# Mutational analysis of a nanobody against a bacterial Panacea domain-containing protein

The surface covered by the nanobody ran from a helix of the target, a bacterial Panacea domain-containing protein, through a short loop and into a strand, mixing charged side chains with hydrophobic ones.

Target sequence: MCSLKEVMSYFCLNYPYPSELSNARLTKLVYLADWFNCLVYDMQITDINWVFNHYGPYVDDIIYATKKEVIFEVVSAKNHYGDNKIIISCNKNYKPTSL

Starting nanobody: DVQLVESGGGLVQPGGSLRLSCAASGDTSSINPAGWYRQAPGKQRELVATISDDGSTDYADSVKGRFTISRDNAKNTVYLQMNSLRPEDTAVYYCIAKKSKGYFLTKSYWGQGTLVTVSS

Co-folded model of the target and the binder:
Amino acid sequence: MCSLKEVMSYFCLNYPYPSELSNARLTKLVYLADWFNCLVYDMQITDINWVFNHYGPYVDDIIYATKKEVIFEVVSAKNHYGDNKIIISCNKNYKPTSL
Amino acid sequence: DVQLVESGGGLVQPGGSLRLSCAASGDTSSINPAGWYRQAPGKQRELVATISDDGSTDYADSVKGRFTISRDNAKNTVYLQMNSLRPEDTAVYYCIAKKSKGYFLTKSYWGQGTLVTVSS
Repeated sequence: MCSLKEVMSYFCLNYPYPSELSNARLTKLVYLADWFNCLVYDMQITDINWVFNHYGPYVDDIIYATKKEVIFEVVSAKNHYGDNKIIISCNKNYKPTSL
Repeated sequence: DVQLVESGGGLVQPGGSLRLSCAASGDTSSINPAGWYRQAPGKQRELVATISDDGSTDYADSVKGRFTISRDNAKNTVYLQMNSLRPEDTAVYYCIAKKSKGYFLTKSYWGQGTLVTVSS
């Protein structure tokens, strides 16, 4: 059983496109991890009570976890349309992730 | 703006102890969480210990049982108690603290580092 911090750090460190790991995308990845774990083991990885809106899974758990832990960085970046998006990264196990 | 200053580093023999301090100054309101990283010569920076905003702690496997992170909110200071020191603990130790910038954003602040050398 992993904590939310551990699941988030896994995705931050292993996602192949770190500049595209927005708060919204990380939230969806954690949702899918919980959903897959329920299908295989009949239990969530995390203890999140998932809520959905028009755009899919919507909870504050992800952003709150980033504020609780020093290992996460949360910055604003521009998407392809010039709109701001929120990028989440992790410095727990420093490795170069860019090419 | 926030400044972090580490102290307490030095030369110590294997098996010895040191306590590192990280004092925060400037706009220190609501500076949580905090942690310690270290960087040995020729190595990448690695996480050592963290203390979450609710006081929960976490440690790298290599230091569990030997190091203890703690915080004194009255002094705006974070500590790393290092016991049973080994030569492989030799590194520059950096503290980090994080401050919320509204609902989404955060900003991390790093100290200048303090050298710990463990050698006989």

Residues were numbered sequentially along each chain, not by an antibody scheme. The target's helix presented Asp60, Ile63, Lys67 and Lys68, its loop Glu69 to Ile71, and its strand Phe72 to Ser76. All structures and changes in binding were computational predictions, unconfirmed by experiment. Each variant was built on, and compared with, the best design so far, termed the current lead. Mutated positions always belong to the nanobody.

## Ala34→Met

Ala34, in CDR1, only grazed the target's Val70. Methionine here had a negative predicted effect. No reliable binding mode emerged, perhaps because the longer side chain lacked room.

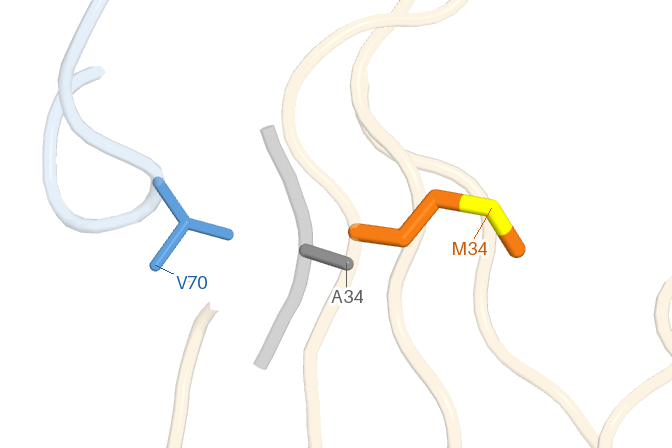
Ala34→Met beside the target's Val70, with the old side chain gray, the new one orange and target residues blue. Throughout, dashed lines are the polar contacts of just the one model drawn; some don't hold up in repeat predictions, and the text doesn't count them.

## Phe104→Tyr

In CDR3, Phe104 rested against the target's Ile63 and Ile86. The predicted effect of tyrosine was neutral, and the mutation was not kept. The ring retained the same partners, and its hydroxyl apparently added nothing.

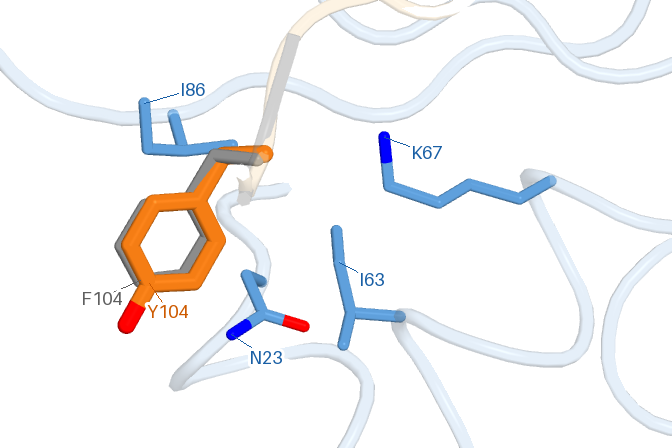
Phe104→Tyr with the target's Asn23, Ile63, Lys67 and Ile86.

## Thr50→Ser

Thr50 of CDR2 lay against the target's Val70. Changing it to serine had no appreciable predicted effect, so threonine stayed. Serine only brushed the target's Lys5, Glu69 and Val70, suggesting that the lost methyl group had contributed little.

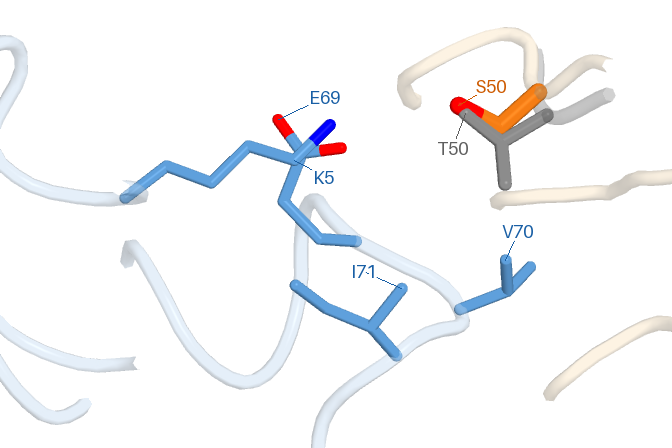
Thr50→Ser with the target's Lys5, Glu69, Val70 and Ile71.

## Asn32→Asp + Lys98→Leu + Tyr103→Phe

Asn32 (CDR1) lightly touched the target's Lys67. Lys98 (CDR3) hydrogen-bonded to the backbone of the target's Thr66, Glu69 and Phe72 and leaned on Val70. Tyr103 (CDR3) contacted the target's Ile63 and hydrogen-bonded to Asp60 and, through its own backbone, Lys67.

Together, the mutations had a negative predicted effect. The complex could not be modelled with confidence. Leucine and phenylalanine both removed hydrogen-bonding groups, a plausible cause, although no single mutation could be blamed.

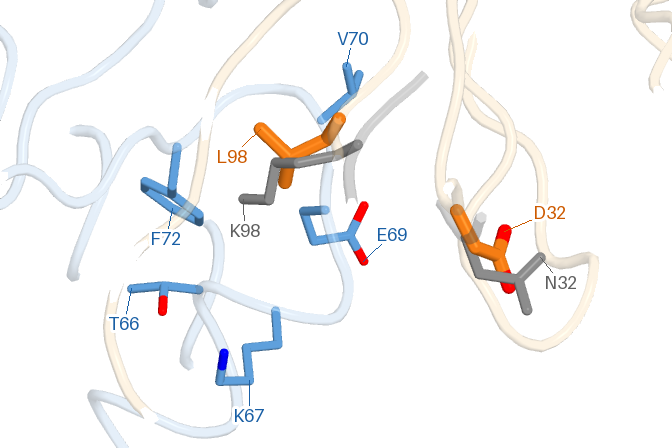
Lys98→Leu and Asn32→Asp with the target's Thr66, Lys67, Glu69, Val70 and Phe72.

## Pro33→Lys

Pro33 of CDR1 nestled against the target's Lys68, Glu69 and Val70. For lysine, the predicted effect was strongly negative. The nanobody found no convincing position, probably because a long, charged chain could not replace a compact ring that also restrained the loop.

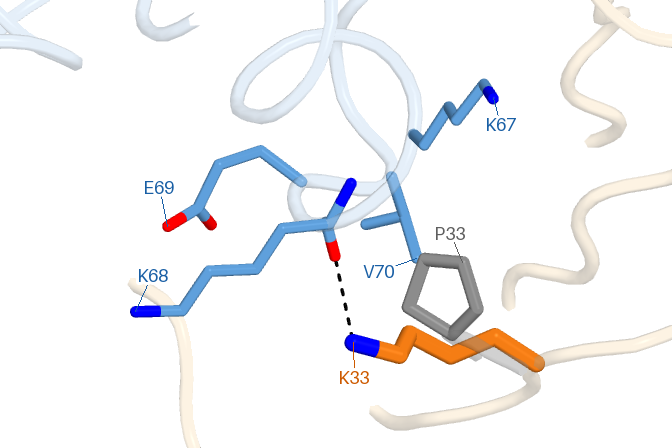
Pro33→Lys with the target's Lys67, Lys68, Glu69 and Val70.

## Ser52→Asp

The hydroxyl of Ser52, in CDR2, hydrogen-bonded to the target's Glu69. Aspartate produced a negative predicted effect. The binding mode became uncertain, as might be expected when a hydrogen-bond donor gives way to a carboxylate facing another carboxylate.

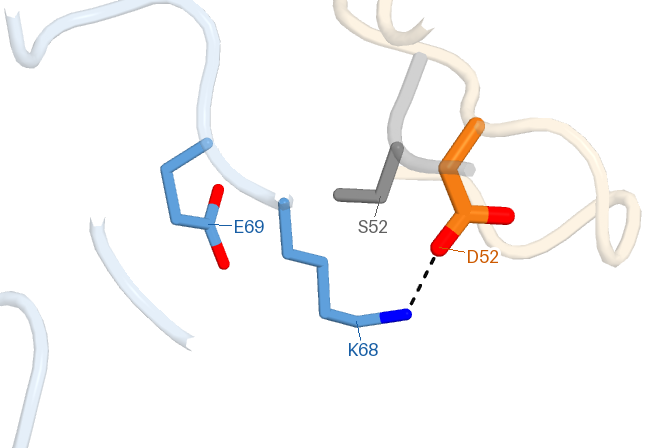
Ser52→Asp with the target's Lys68 and Glu69.

## Lys98→Gln

This variant changed only Lys98, which bonded to the target's backbone at Thr66, Glu69 and Phe72. The predicted effect was negative. Glutamine kept the Val70 contact and the Phe72 bond but lost those to Thr66 and Glu69, and the nanobody's Tyr37 lost a hydrogen bond to the target's Asn91. A shorter, neutral amide probably could not engage the backbone carbonyls as fully as lysine's ammonium group.

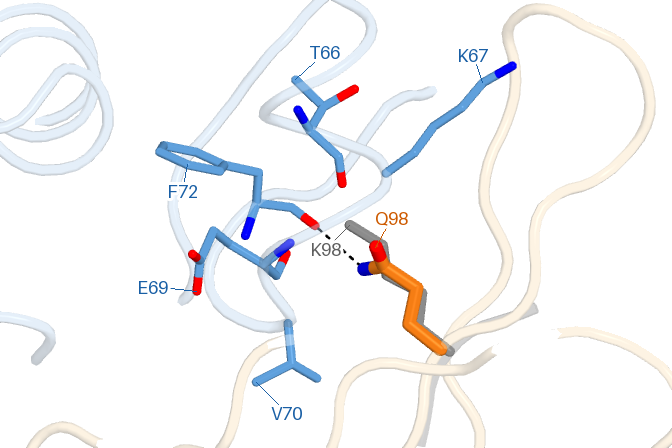
Lys98→Gln with the target's Thr66, Lys67, Glu69, Val70 and Phe72.

## Lys98→Asp

Aspartate was next placed at the same backbone-facing position, with a strongly negative predicted effect. No dependable complex was obtained. Short and anionic, aspartate would have offered the carbonyl oxygens no donor and probably repelled them.

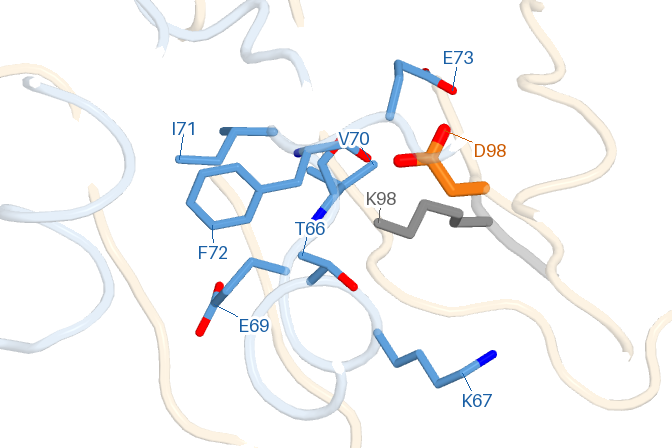
Lys98→Asp, laid onto the earlier design's pose, with target residues Thr66, Lys67 and Glu69 to Glu73.

## Lys98→Met

Methionine approximates the aliphatic stem with which Lys98 touched the target's Val70. Its predicted effect was also strongly negative. The nanobody could not be placed reliably, implying that shape alone was insufficient. Glutamine, which can still donate hydrogen bonds, had lost less.

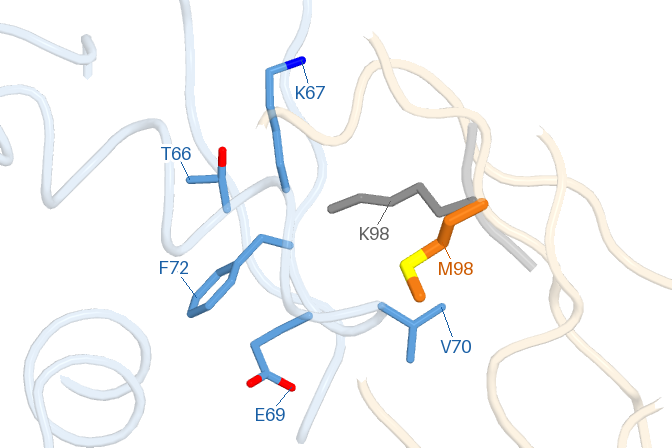
Lys98→Met, laid onto the earlier design's pose, with the target's Thr66, Lys67, Glu69, Val70 and Phe72.

## Asp58→Tyr + Ile96→Arg + Phe104→Trp

Asp58 (CDR2) formed a salt bridge with the target's Lys5. In CDR3, Ile96 touched the target's Val70, and Phe104 its Ile63 and Ile86. The combined predicted effect was positive, and this variant became the current lead.

Tyr58 gave up the salt bridge but lay against the target's Tyr94 and hydrogen-bonded to the Lys95 backbone. Arg96 kept the Val70 contact, bonded to that residue's backbone and paired with Glu73, while Trp104 additionally reached the target's Asn23. The nanobody's Asp61 also gained a salt bridge to the target's Lys95, and Tyr103 settled against Asp60. The broader interface probably explained the gain, but the mutations' shares could not be separated.

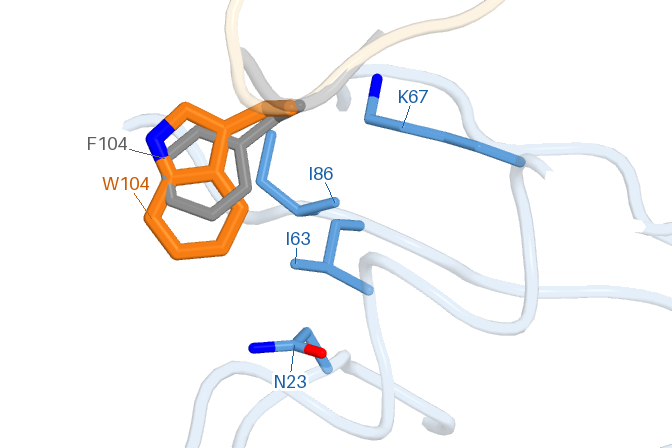
Phe104→Trp with the target's Asn23, Ile63, Lys67 and Ile86.

## Tyr58→Ile + Ser100→Glu + Leu105→Met

Tyr58 engaged the target's Tyr94 and Lys95, while Ser100 (CDR3) now only skimmed its Lys67. Leu105 (CDR3) covered the target's Val74 to Ser76 and made a backbone hydrogen bond to Lys67. A strongly negative effect was predicted for the combination. It yielded no trustworthy binding mode. Losing the tyrosine contacts may have contributed, but the cause was not isolated.

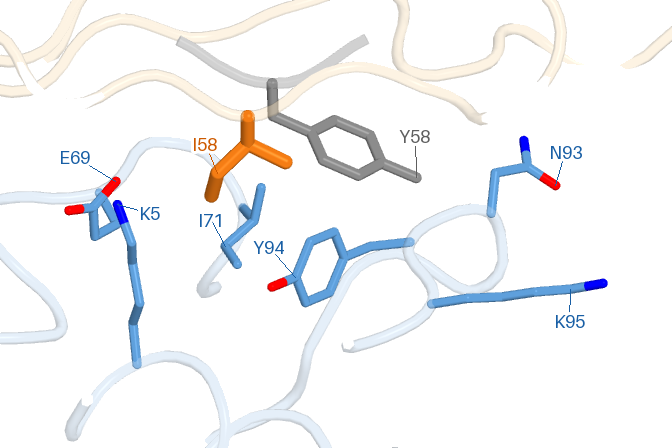
Tyr58→Ile with the target's Lys5, Glu69, Ile71, Asn93, Tyr94 and Lys95.

## Ser100→Phe

Ser100, in marginal contact with the target's Lys67, was then mutated alone. The predicted effect of phenylalanine was strongly negative. The complex was poorly defined, which the loss of so slight a contact did not explain. A larger side chain may have disturbed the shape of CDR3.

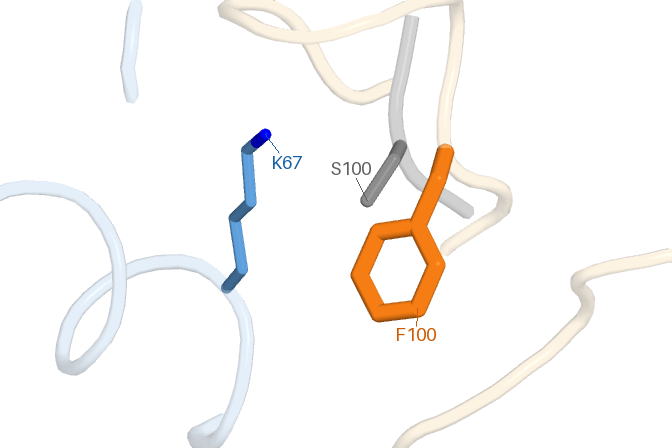
Ser100→Phe beside the target's Lys67.

## Arg96→Leu

Arg96 contacted the target's Val70, including its backbone, and formed a salt bridge with Glu73. Leucine had an essentially neutral predicted effect, and arginine was retained. Only the packing against Val70 survived, while the nanobody's Leu47 gained contact with the target's Asn93. Arginine's polar bonds thus appeared dispensable.

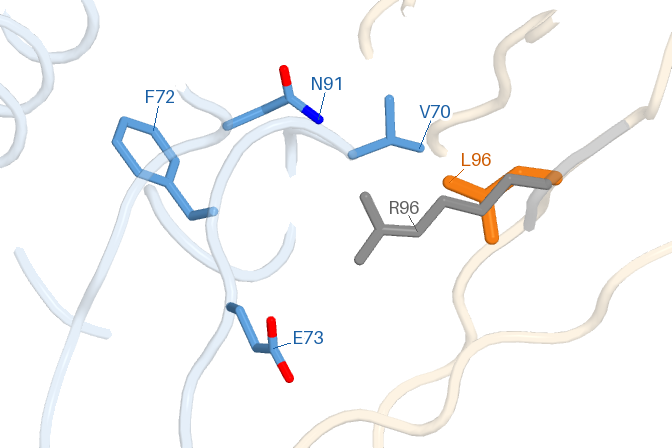
Arg96→Leu with the target's Val70, Phe72, Glu73 and Asn91.

## Pro33→Leu + Ser52→Ile + Tyr103→Asp

Pro33 sat against the target's Lys68 to Val70, and Ser52 bonded to its Glu69. Tyr103 lay along the target's Asp60, Ile63 and Tyr64, with hydrogen bonds to Asp60 and Lys67. Here the predicted effect was strongly negative. No credible arrangement was found. Crowding at the target's loop, loss of the serine hydroxyl or repulsion from Asp60 could each have contributed.

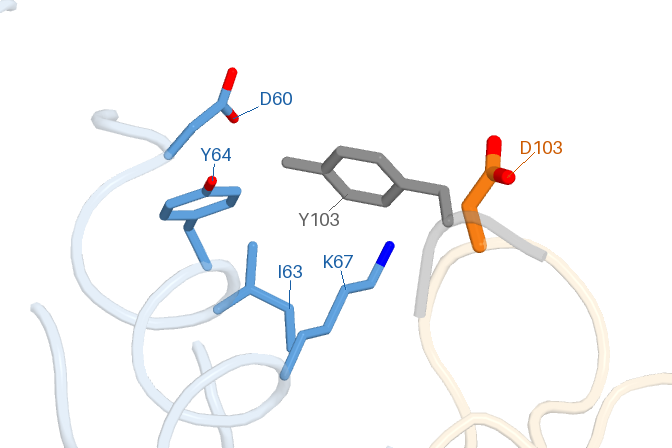
Tyr103→Asp with the target's Asp60, Ile63, Tyr64 and Lys67.

## Leu105→Phe

Leu105 lay across the target's strand at Val74, Val75 and Ser76, its backbone bonded to Lys67. With phenylalanine the predicted effect was positive, making this variant the current lead. The ring preserved those contacts and also reached the target's Ile86, probably filling the hydrophobic patch more completely.

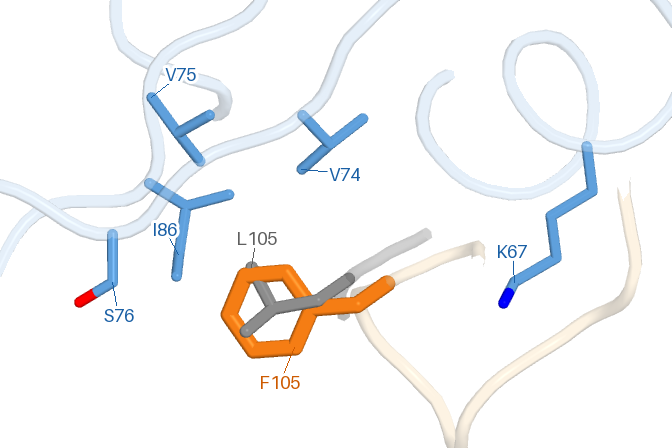
Leu105→Phe with the target's Lys67, Val74, Val75, Ser76 and Ile86.

## Lys101→Trp

Lys101 of CDR3 made only glancing contact with the target's Lys67. Tryptophan had a strongly negative predicted effect. It found no stable partner, and although the nanobody's Ser100 now pressed against Lys67, Phe105 lost its bond to that residue and its contacts with Val74 and Val75. The bulky ring seemingly rearranged CDR3.

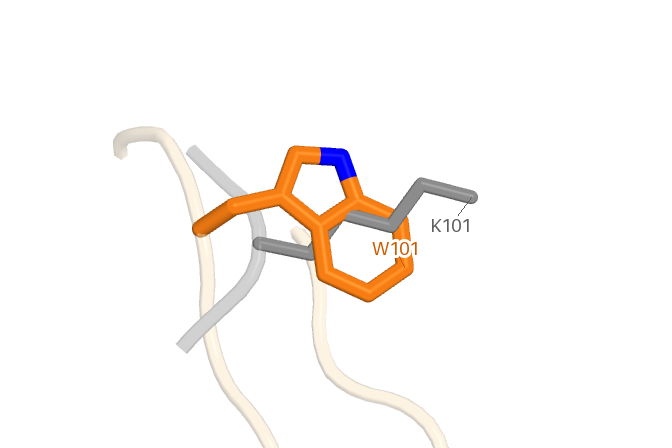
Lys101→Trp, with no target residue near enough to be drawn.

## The final design and the target's preferences

The best design carried Asp58→Tyr + Ile96→Arg + Phe104→Trp + Leu105→Phe. It was predicted to bind far better than the starting nanobody, although its interface was modelled with only moderate confidence.

Final nanobody: DVQLVESGGGLVQPGGSLRLSCAASGDTSSINPAGWYRQAPGKQRELVATISDDGSTYYADSVKGRFTISRDNAKNTVYLQMNSLRPEDTAVYYCRAKKSKGYWFTKSYWGQGTLVTVSS

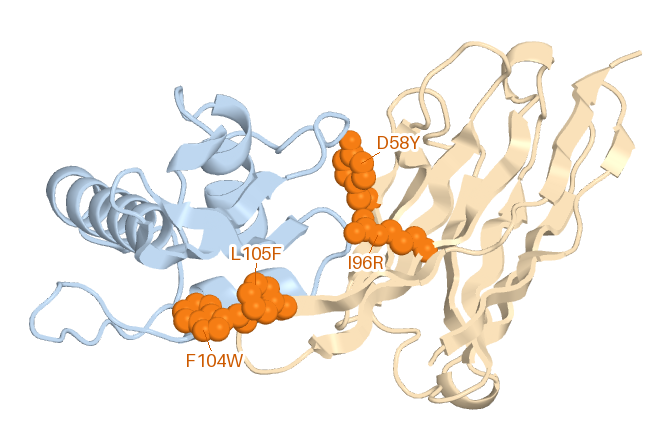
The final complex, with the target pale blue, the nanobody pale orange and the side chains that differ from the start as orange spheres.

The predictions favored lysine at nanobody position 98, bonded to the target's backbone where the helix gave way to loop and strand. They also favored aromatic CDR3 residues over the target's Ile63, Ile86 and Val74 to Ser76, most clearly phenylalanine at 105. Tyr103, Trp104 and Tyr58 belonged to the best interface, although their individual benefits were not established. Against the target's loop, compact Pro33 and the Ser52 hydroxyl were preferred, whereas position 96 accepted arginine or leucine and position 50 threonine or serine.

The changes disfavored by the predictions were replacement of Lys98, an acid facing the target's Glu69, long side chains at 33 or 34, and large rings at 100 or 101, positions that scarcely touched the target yet appeared to matter for the shape of CDR3.